Side-chain replacements in a minibinder for a winged helix-turn-helix protein

The target is a winged helix-turn-helix domain-containing protein from unclassified Candidatus Micrarchaeota, possibly a single domain of it.

Target sequence: MVSIEQYFGECAGVIWRALNGKAPQSLSQLSRSTKLSPARLNAGLGWLAREGKLQVDGDAPLRYRFSLK

Starting binder sequence: SEEEVADAEEQLKIFEYFAKELEEKAGGNKSIGKSIKKAKKRIEIMAKYVEELEENDDDDDEDEKEEILYILFRLSFKINLMLLDIFDEIKEQQ

Backbone model:
Amino acid sequence: MVSIEQYFGECAGVIWRALNGKAPQSLSQLSRSTKLSPARLNAGLGWLAREGKLQVDGDAPLRYRFSLK
Amino acid sequence: SEEEVADAEEQLKIFEYFAKELEEKAGGNKSIGKSIKKAKKRIEIMAKYVEELEENDDDDDEDEKEEILYILFRLSFKINLMLLDIFDEIKEQQ
Repeated sequence: MVSIEQYFGECAGVIWRALNGKAPQSLSQLSRSTKLSPARLNAGLGWLAREGKLQVDGDAPLRYRFSLK
Repeated sequence: SEEEVADAEEQLKIFEYFAKELEEKAGGNKSIGKSIKKAKKRIEIMAKYVEELEENDDDDDEDEKEEILYILFRLSFKINLMLLDIFDEIKEQQ
């Protein structure tokens, strides 16, 4: 049994480490580097966005580029 | 692909699980209960699109499949935010 906080926090942590010190990445690049499923990637990105840590550029999901603030 | 469908189905199970856990923790709170019902409705909508994705998984129309995947991404993101909002509301109660 996985708590909501553990689920979102773990996904966010993996993504944070993949983005830290790196150029902005697409969803596809993050998927490959984190090995997270699309669902878990979405969850972790949501968590980082709520914490105010996420910069998102682009006008559509497939063109989004993600970086840390 | 078959992996994309399987991932979406797993996400639905996780969403359904969390919605149920949050409902139990809400303890009959009317405002939180309303928010949970809204999240459940969106989870039901996502389930319908996962079915559509499954029907198009071995389809020759790649554009339609890509559109369904965009819709699923948007729904998933919204549901994630709704569940987190509900979680925070419950914690503020306590």

All structures and binding effects described here are inferred by computation, not observed in experiments.

The first design replaces L with Q at position 84, in the binder's third helix, where the leucine lies against target F8, W47 and R50. Predicted binding is sharply reduced, so the starting sequence remains the baseline. The complex can no longer be modelled reliably, probably because a polar amide is poorly suited to burial against two aromatic rings.

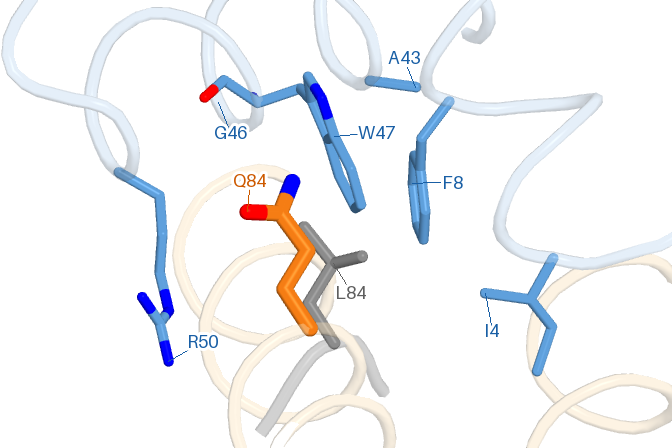
L to Q at position 84 near target F8, W47 and R50, with the old side chain in gray, the new one in orange and target residues in blue. The close-ups each come from a single predicted structure, whose polar contacts are dashed; the discussion ignores those that don't recur across predictions.

Next comes Q to A at position 11, in the first helix, where the glutamine rests on target A39. The calculation favors this replacement, and it becomes the baseline. The alanine only grazes A39, and binder F73 loses its packing against target N42. Added contact cannot explain the gain; perhaps a small, helix-friendly residue fits more easily than a long polar one.

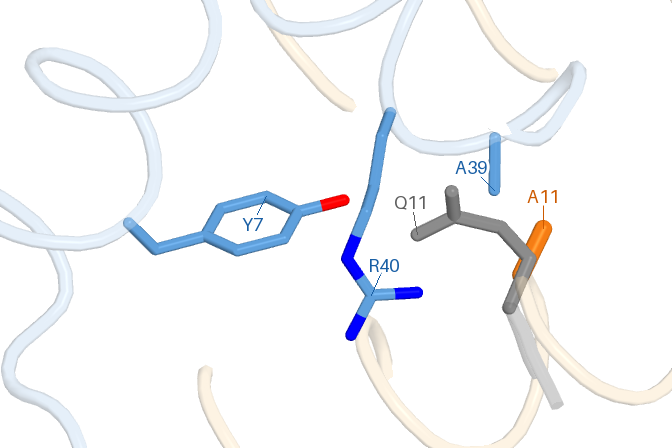
Q to A at position 11, with target Y7, A39 and R40.

In the third helix, S to Y at position 76 replaces a serine that just brushes target N42. This design underperforms in silico and is set aside. The tyrosine reaches target P38 and A39, but binder F73 loses its backbone hydrogen bond to N42, and binder D7 and Y70 come away from target P38 and P61, respectively. The ring seems to displace its neighbors.

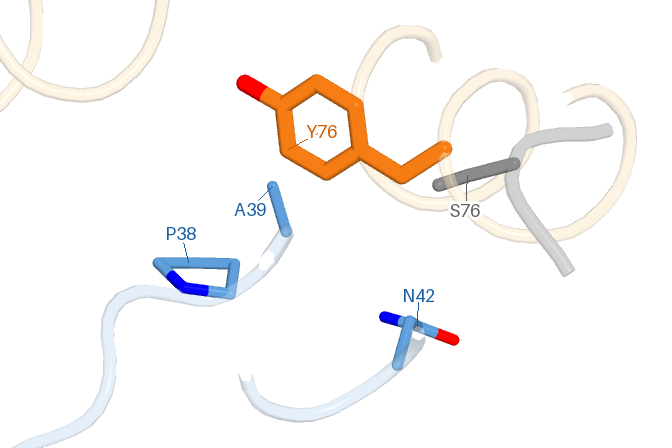
S to Y at position 76, with target P38, A39 and N42.

One turn along, N to Y at position 80 exchanges an asparagine that contacts target F8 and A43 and hydrogen bonds to N42. The calculation strongly disfavors it, and the asparagine stays. No dependable bound arrangement emerges. The site is probably too tight for a ring, and the amide's hydrogen bond is given up as well.

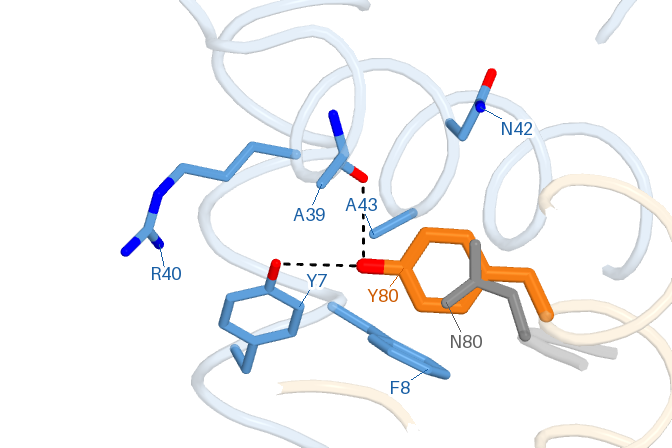
N to Y at position 80, with target F8, N42 and A43.

F to P at position 73 removes a ring that sits against target L27, P61 and Y64, on a residue whose backbone hydrogen bonds to N42. Predicted binding falls steeply, leaving the baseline as it was. The binder's placement becomes uncertain. Beyond the likely cost of losing the ring, proline lacks a backbone NH and may distort the helix.

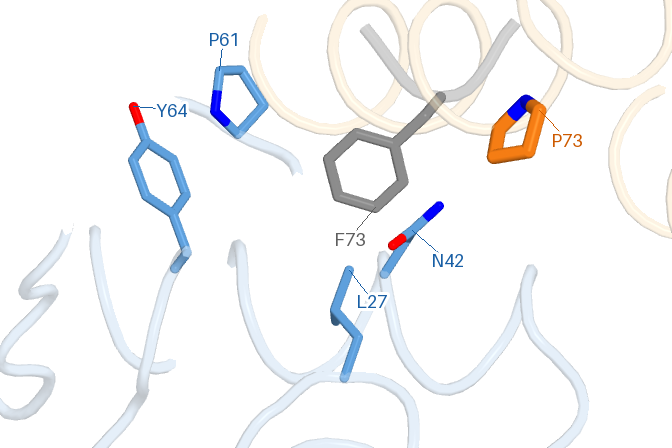
F to P at position 73, with target L27, N42, P61 and Y64.

The same phenylalanine, with the same partners, is the subject of F to T at position 73. The design underperforms badly in silico and is dropped. Threonine makes no consistent contact with the target, and binder F77 and N80 both lose their hydrogen bonds to target N42. This suggests that the large hydrophobic ring helps seat the whole stretch of helix.

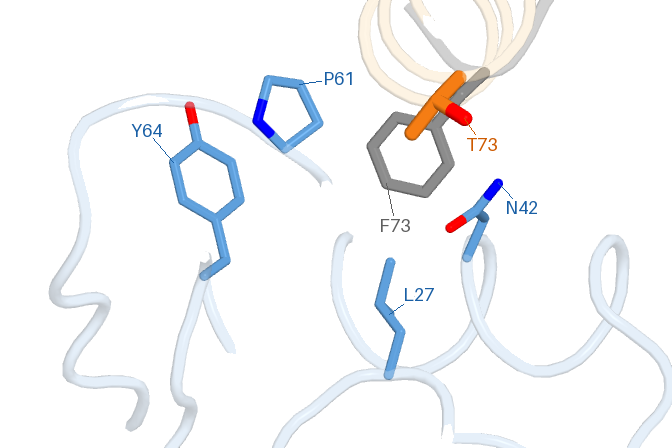
F to T at position 73, with target L27, N42, P61 and Y64.

Back in the first helix, D to Y at position 7 replaces an aspartate lying against target P38. The replacement is disfavored by the calculation and is not kept. Tyrosine touches the same proline and gains no other partner. Aromatic rings often stack well on proline, so the contacts leave this result unexplained.

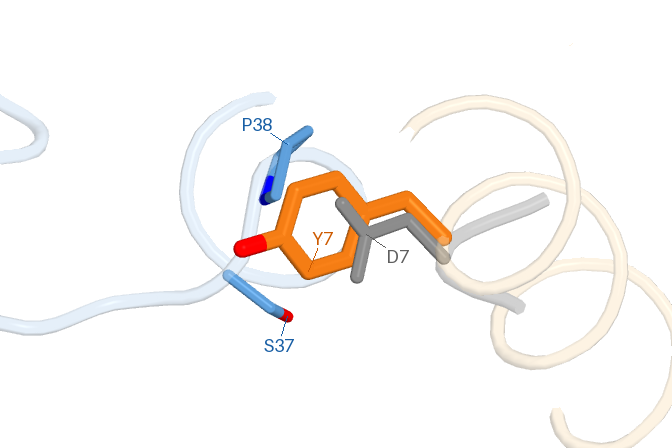
D to Y at position 7, with target S37 and P38.

L to I at position 83 alters a third-helix residue that makes only glancing contact with target I4. Predicted binding is improved, and the isoleucine joins A11 in the baseline. It settles against both I4 and F8, while binder F18 trades its contact with target S3 for one with F8. Branching closer to the backbone appears to put hydrophobic bulk where this patch can use it.

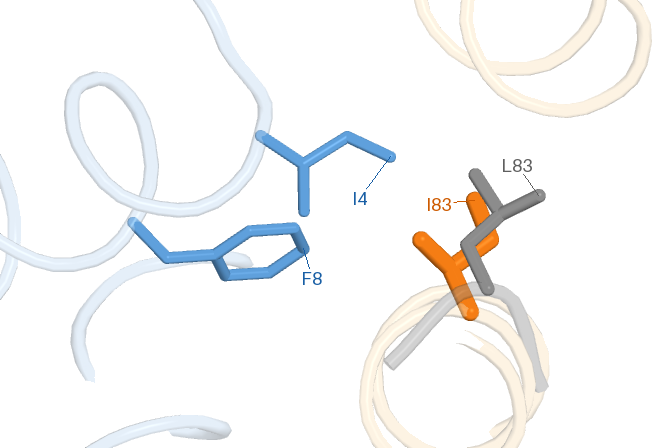
L to I at position 83, with target I4 and F8.

With S to L at position 76, the serine that skims target N42 gives way to an aliphatic side chain. The calculation weighs heavily against it, and serine is retained. Like tyrosine, leucine reaches target P38 and A39, while the hydrogen bond from binder F73 to N42 and the contact of binder Y70 with target P61 disappear. Binder E10 also loses its hydrogen bond to target S37. Crowding plausibly explains both results at this position, though not why the smaller leucine fares worse.

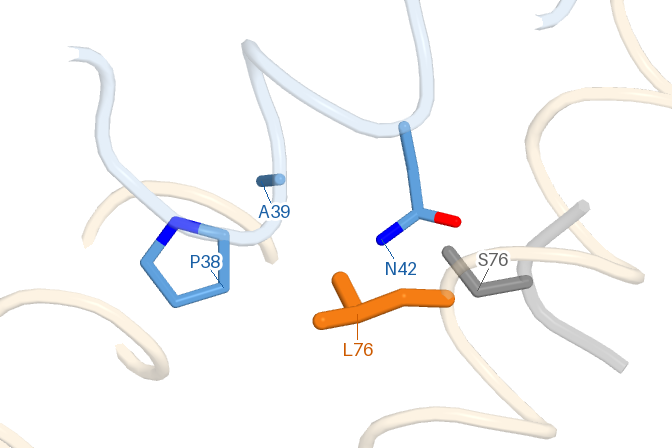
S to L at position 76, with target P38, A39 and N42.

I to V at position 14 shortens a first-helix side chain that leans on target Y7. Predicted binding is reduced, so the baseline keeps isoleucine. Valine still touches Y7, but presumably covers less of the ring. Elsewhere, binder E10 loses its hydrogen bond to target S37, and new polar links from binder D7 to target A39 and binder K91 to target E5 apparently do not compensate.

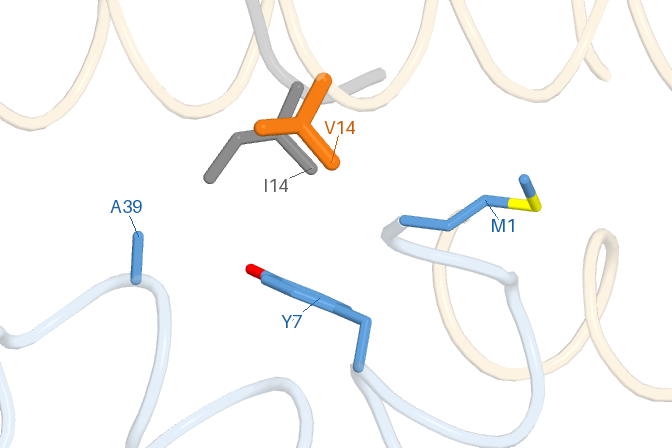
I to V at position 14, with target M1, Y7 and A39.

Y to F at position 70 takes the hydroxyl off a third-helix ring that contacts target A60 and P61. Predicted binding is essentially unchanged, and the baseline stands. Phenylalanine keeps P61 and lets go of A60, which implies that neither the hydroxyl nor the A60 contact contributes much.

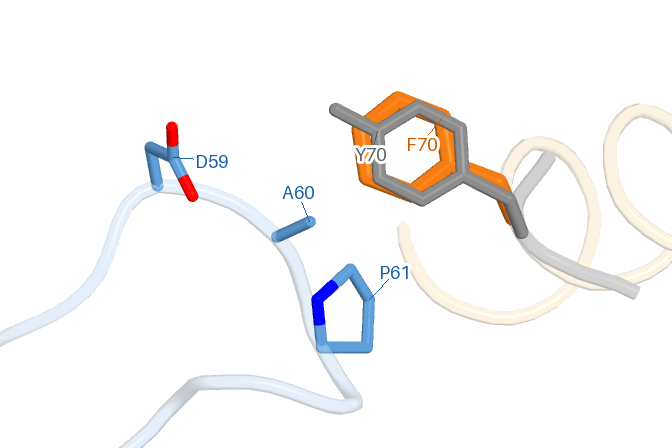
Y to F at position 70, with target D59, A60 and P61.

L to Y at position 84 puts an aromatic residue in place of the leucine nestled among target F8, W47 and R50. This design falls far short of the baseline in silico and is discarded. As with glutamine, there is no trustworthy model of the complex. Together the two results suggest a pocket that needs a side chain both nonpolar and moderate in size.

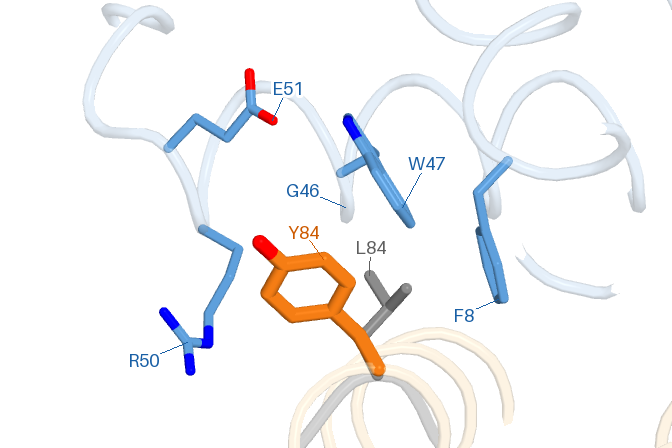
L to Y at position 84, with target F8, W47 and R50.

F to Y at position 77 adds a hydroxyl to a ring lying over target N42, L45 and G46. The calculation disfavors the addition, and phenylalanine stays. Tyrosine preserves the backbone hydrogen bond to N42 and the contact with G46, but no longer packs against N42 or L45. Glycine lets a ring approach the target helix closely, and the hydroxyl may push it out of that position.

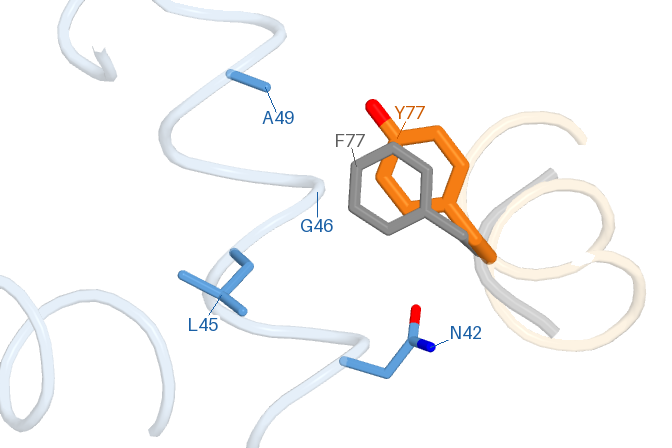
F to Y at position 77, with target N42, L45 and G46.

Farther along the helix, D to F at position 85 replaces an aspartate that forms a salt bridge with target R50. Predicted binding is reduced, and the replacement is not carried forward. The ring finds no lasting partner, binder L81 loses contact with R50, and the hydrogen bond between binder E10 and target S37 goes too. The negative charge probably helps hold the arginine against the binder.

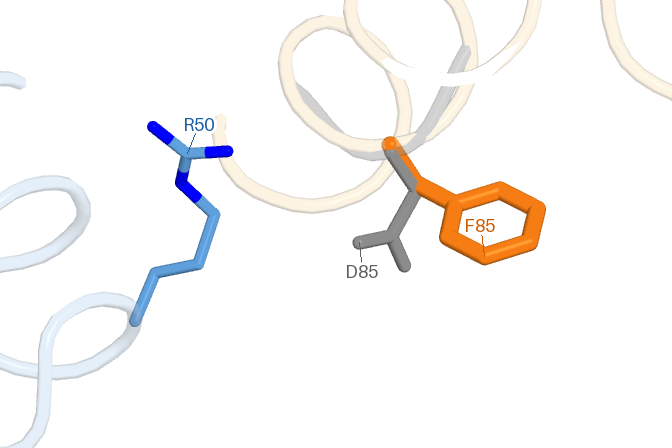
D to F at position 85, with target R50.

F to Q at position 73 exchanges the ring, which in this baseline touches target L27, N42 and P61, for a flexible amide. The calculation strongly disfavors the design, so the ring remains. Glutamine hydrogen bonds to N42 but leaves L27 and P61 uncovered, and binder F77 loses both its packing and its hydrogen bond with N42. As with proline and threonine, the missing hydrophobic bulk is the likely problem.

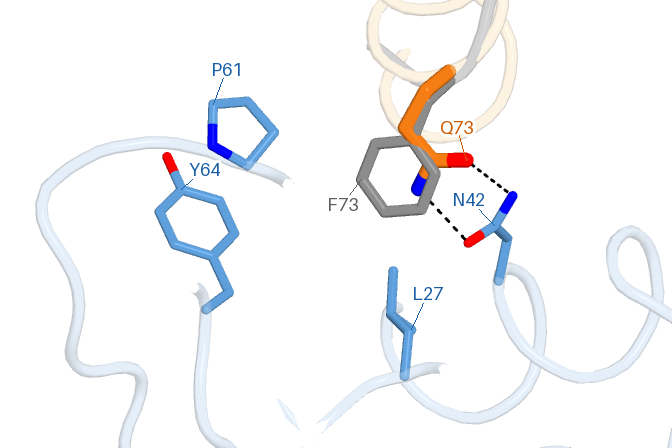
F to Q at position 73, with target L27, N42, P61 and Y64.

Toward the end of the third helix, F to N at position 87 replaces a ring resting on target I4 and E5. This design outperforms the baseline in silico and takes its place. Asparagine keeps the I4 contact, and binder K91 forms a salt bridge with E5. A smaller polar residue is probably a better neighbor for the glutamate and leaves the lysine room to approach.

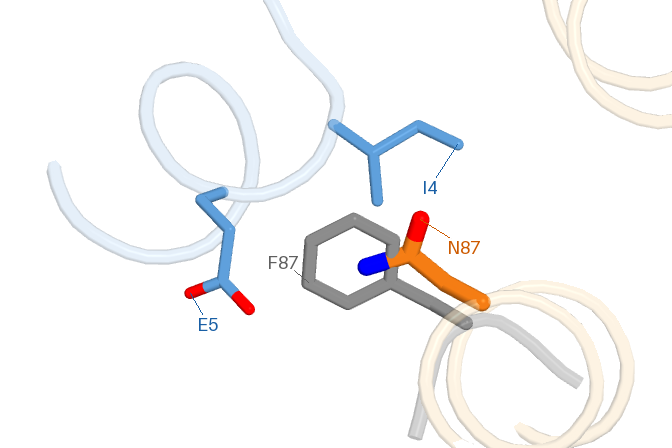
F to N at position 87, with target I4 and E5.

Y to N at position 70 puts a short amide where the tyrosine meets target A60 and P61. Predicted binding is improved, and asparagine enters the baseline. It contacts P61 and L62 and hydrogen bonds to the L62 backbone. Nearby, binder L69 reaches L62 and binder E66 pairs with target R63, while binder A11 now rests on target A39. Since tyrosine and phenylalanine behave alike, the gain plausibly comes from a shorter side chain that can bond to the main chain and let this region close up.

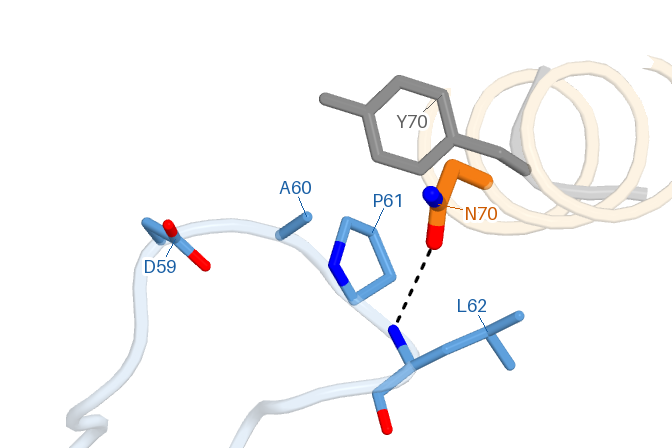
Y to N at position 70, with target A60, P61 and L62.

The best design overall carries Q to A at position 11, L to I at position 83, F to N at position 87 and Y to N at position 70. Its predicted binding is far better than that of the starting sequence, and its interface is modelled with confidence.

Final binder sequence: SEEEVADAEEALKIFEYFAKELEEKAGGNKSIGKSIKKAKKRIEIMAKYVEELEENDDDDDEDEKEEILNILFRLSFKINLMILDINDEIKEQQ

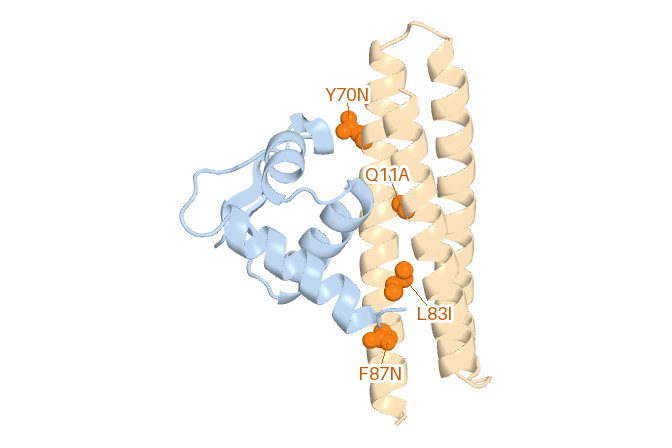
The whole final complex, with the target in pale blue, the binder in pale orange and the side chains that differ from the start as orange spheres.

For this target, the predictions favor a binder whose third helix presents closely fitted side chains. They call for F73 against target L27, P61 and Y64, F77 over target L45 and G46, and L84 among target F8, W47 and R50, with N80 between them hydrogen bonding to target N42. Isoleucine is preferred at position 83, against target I4 and F8, and at position 14 in the first helix, against target Y7.

Around this core, the predictions favor small or polar residues: alanine at 11, serine at 76, asparagine at 70 for the backbone of target L62, asparagine at 87 beside target E5, and aspartate at 85 to pair with target R50. They argue against giving up the ring at 73, adding a hydroxyl at 77, shortening 14, or making 84 polar or larger, and against placing bulky side chains at 7, 76, 80 or 85.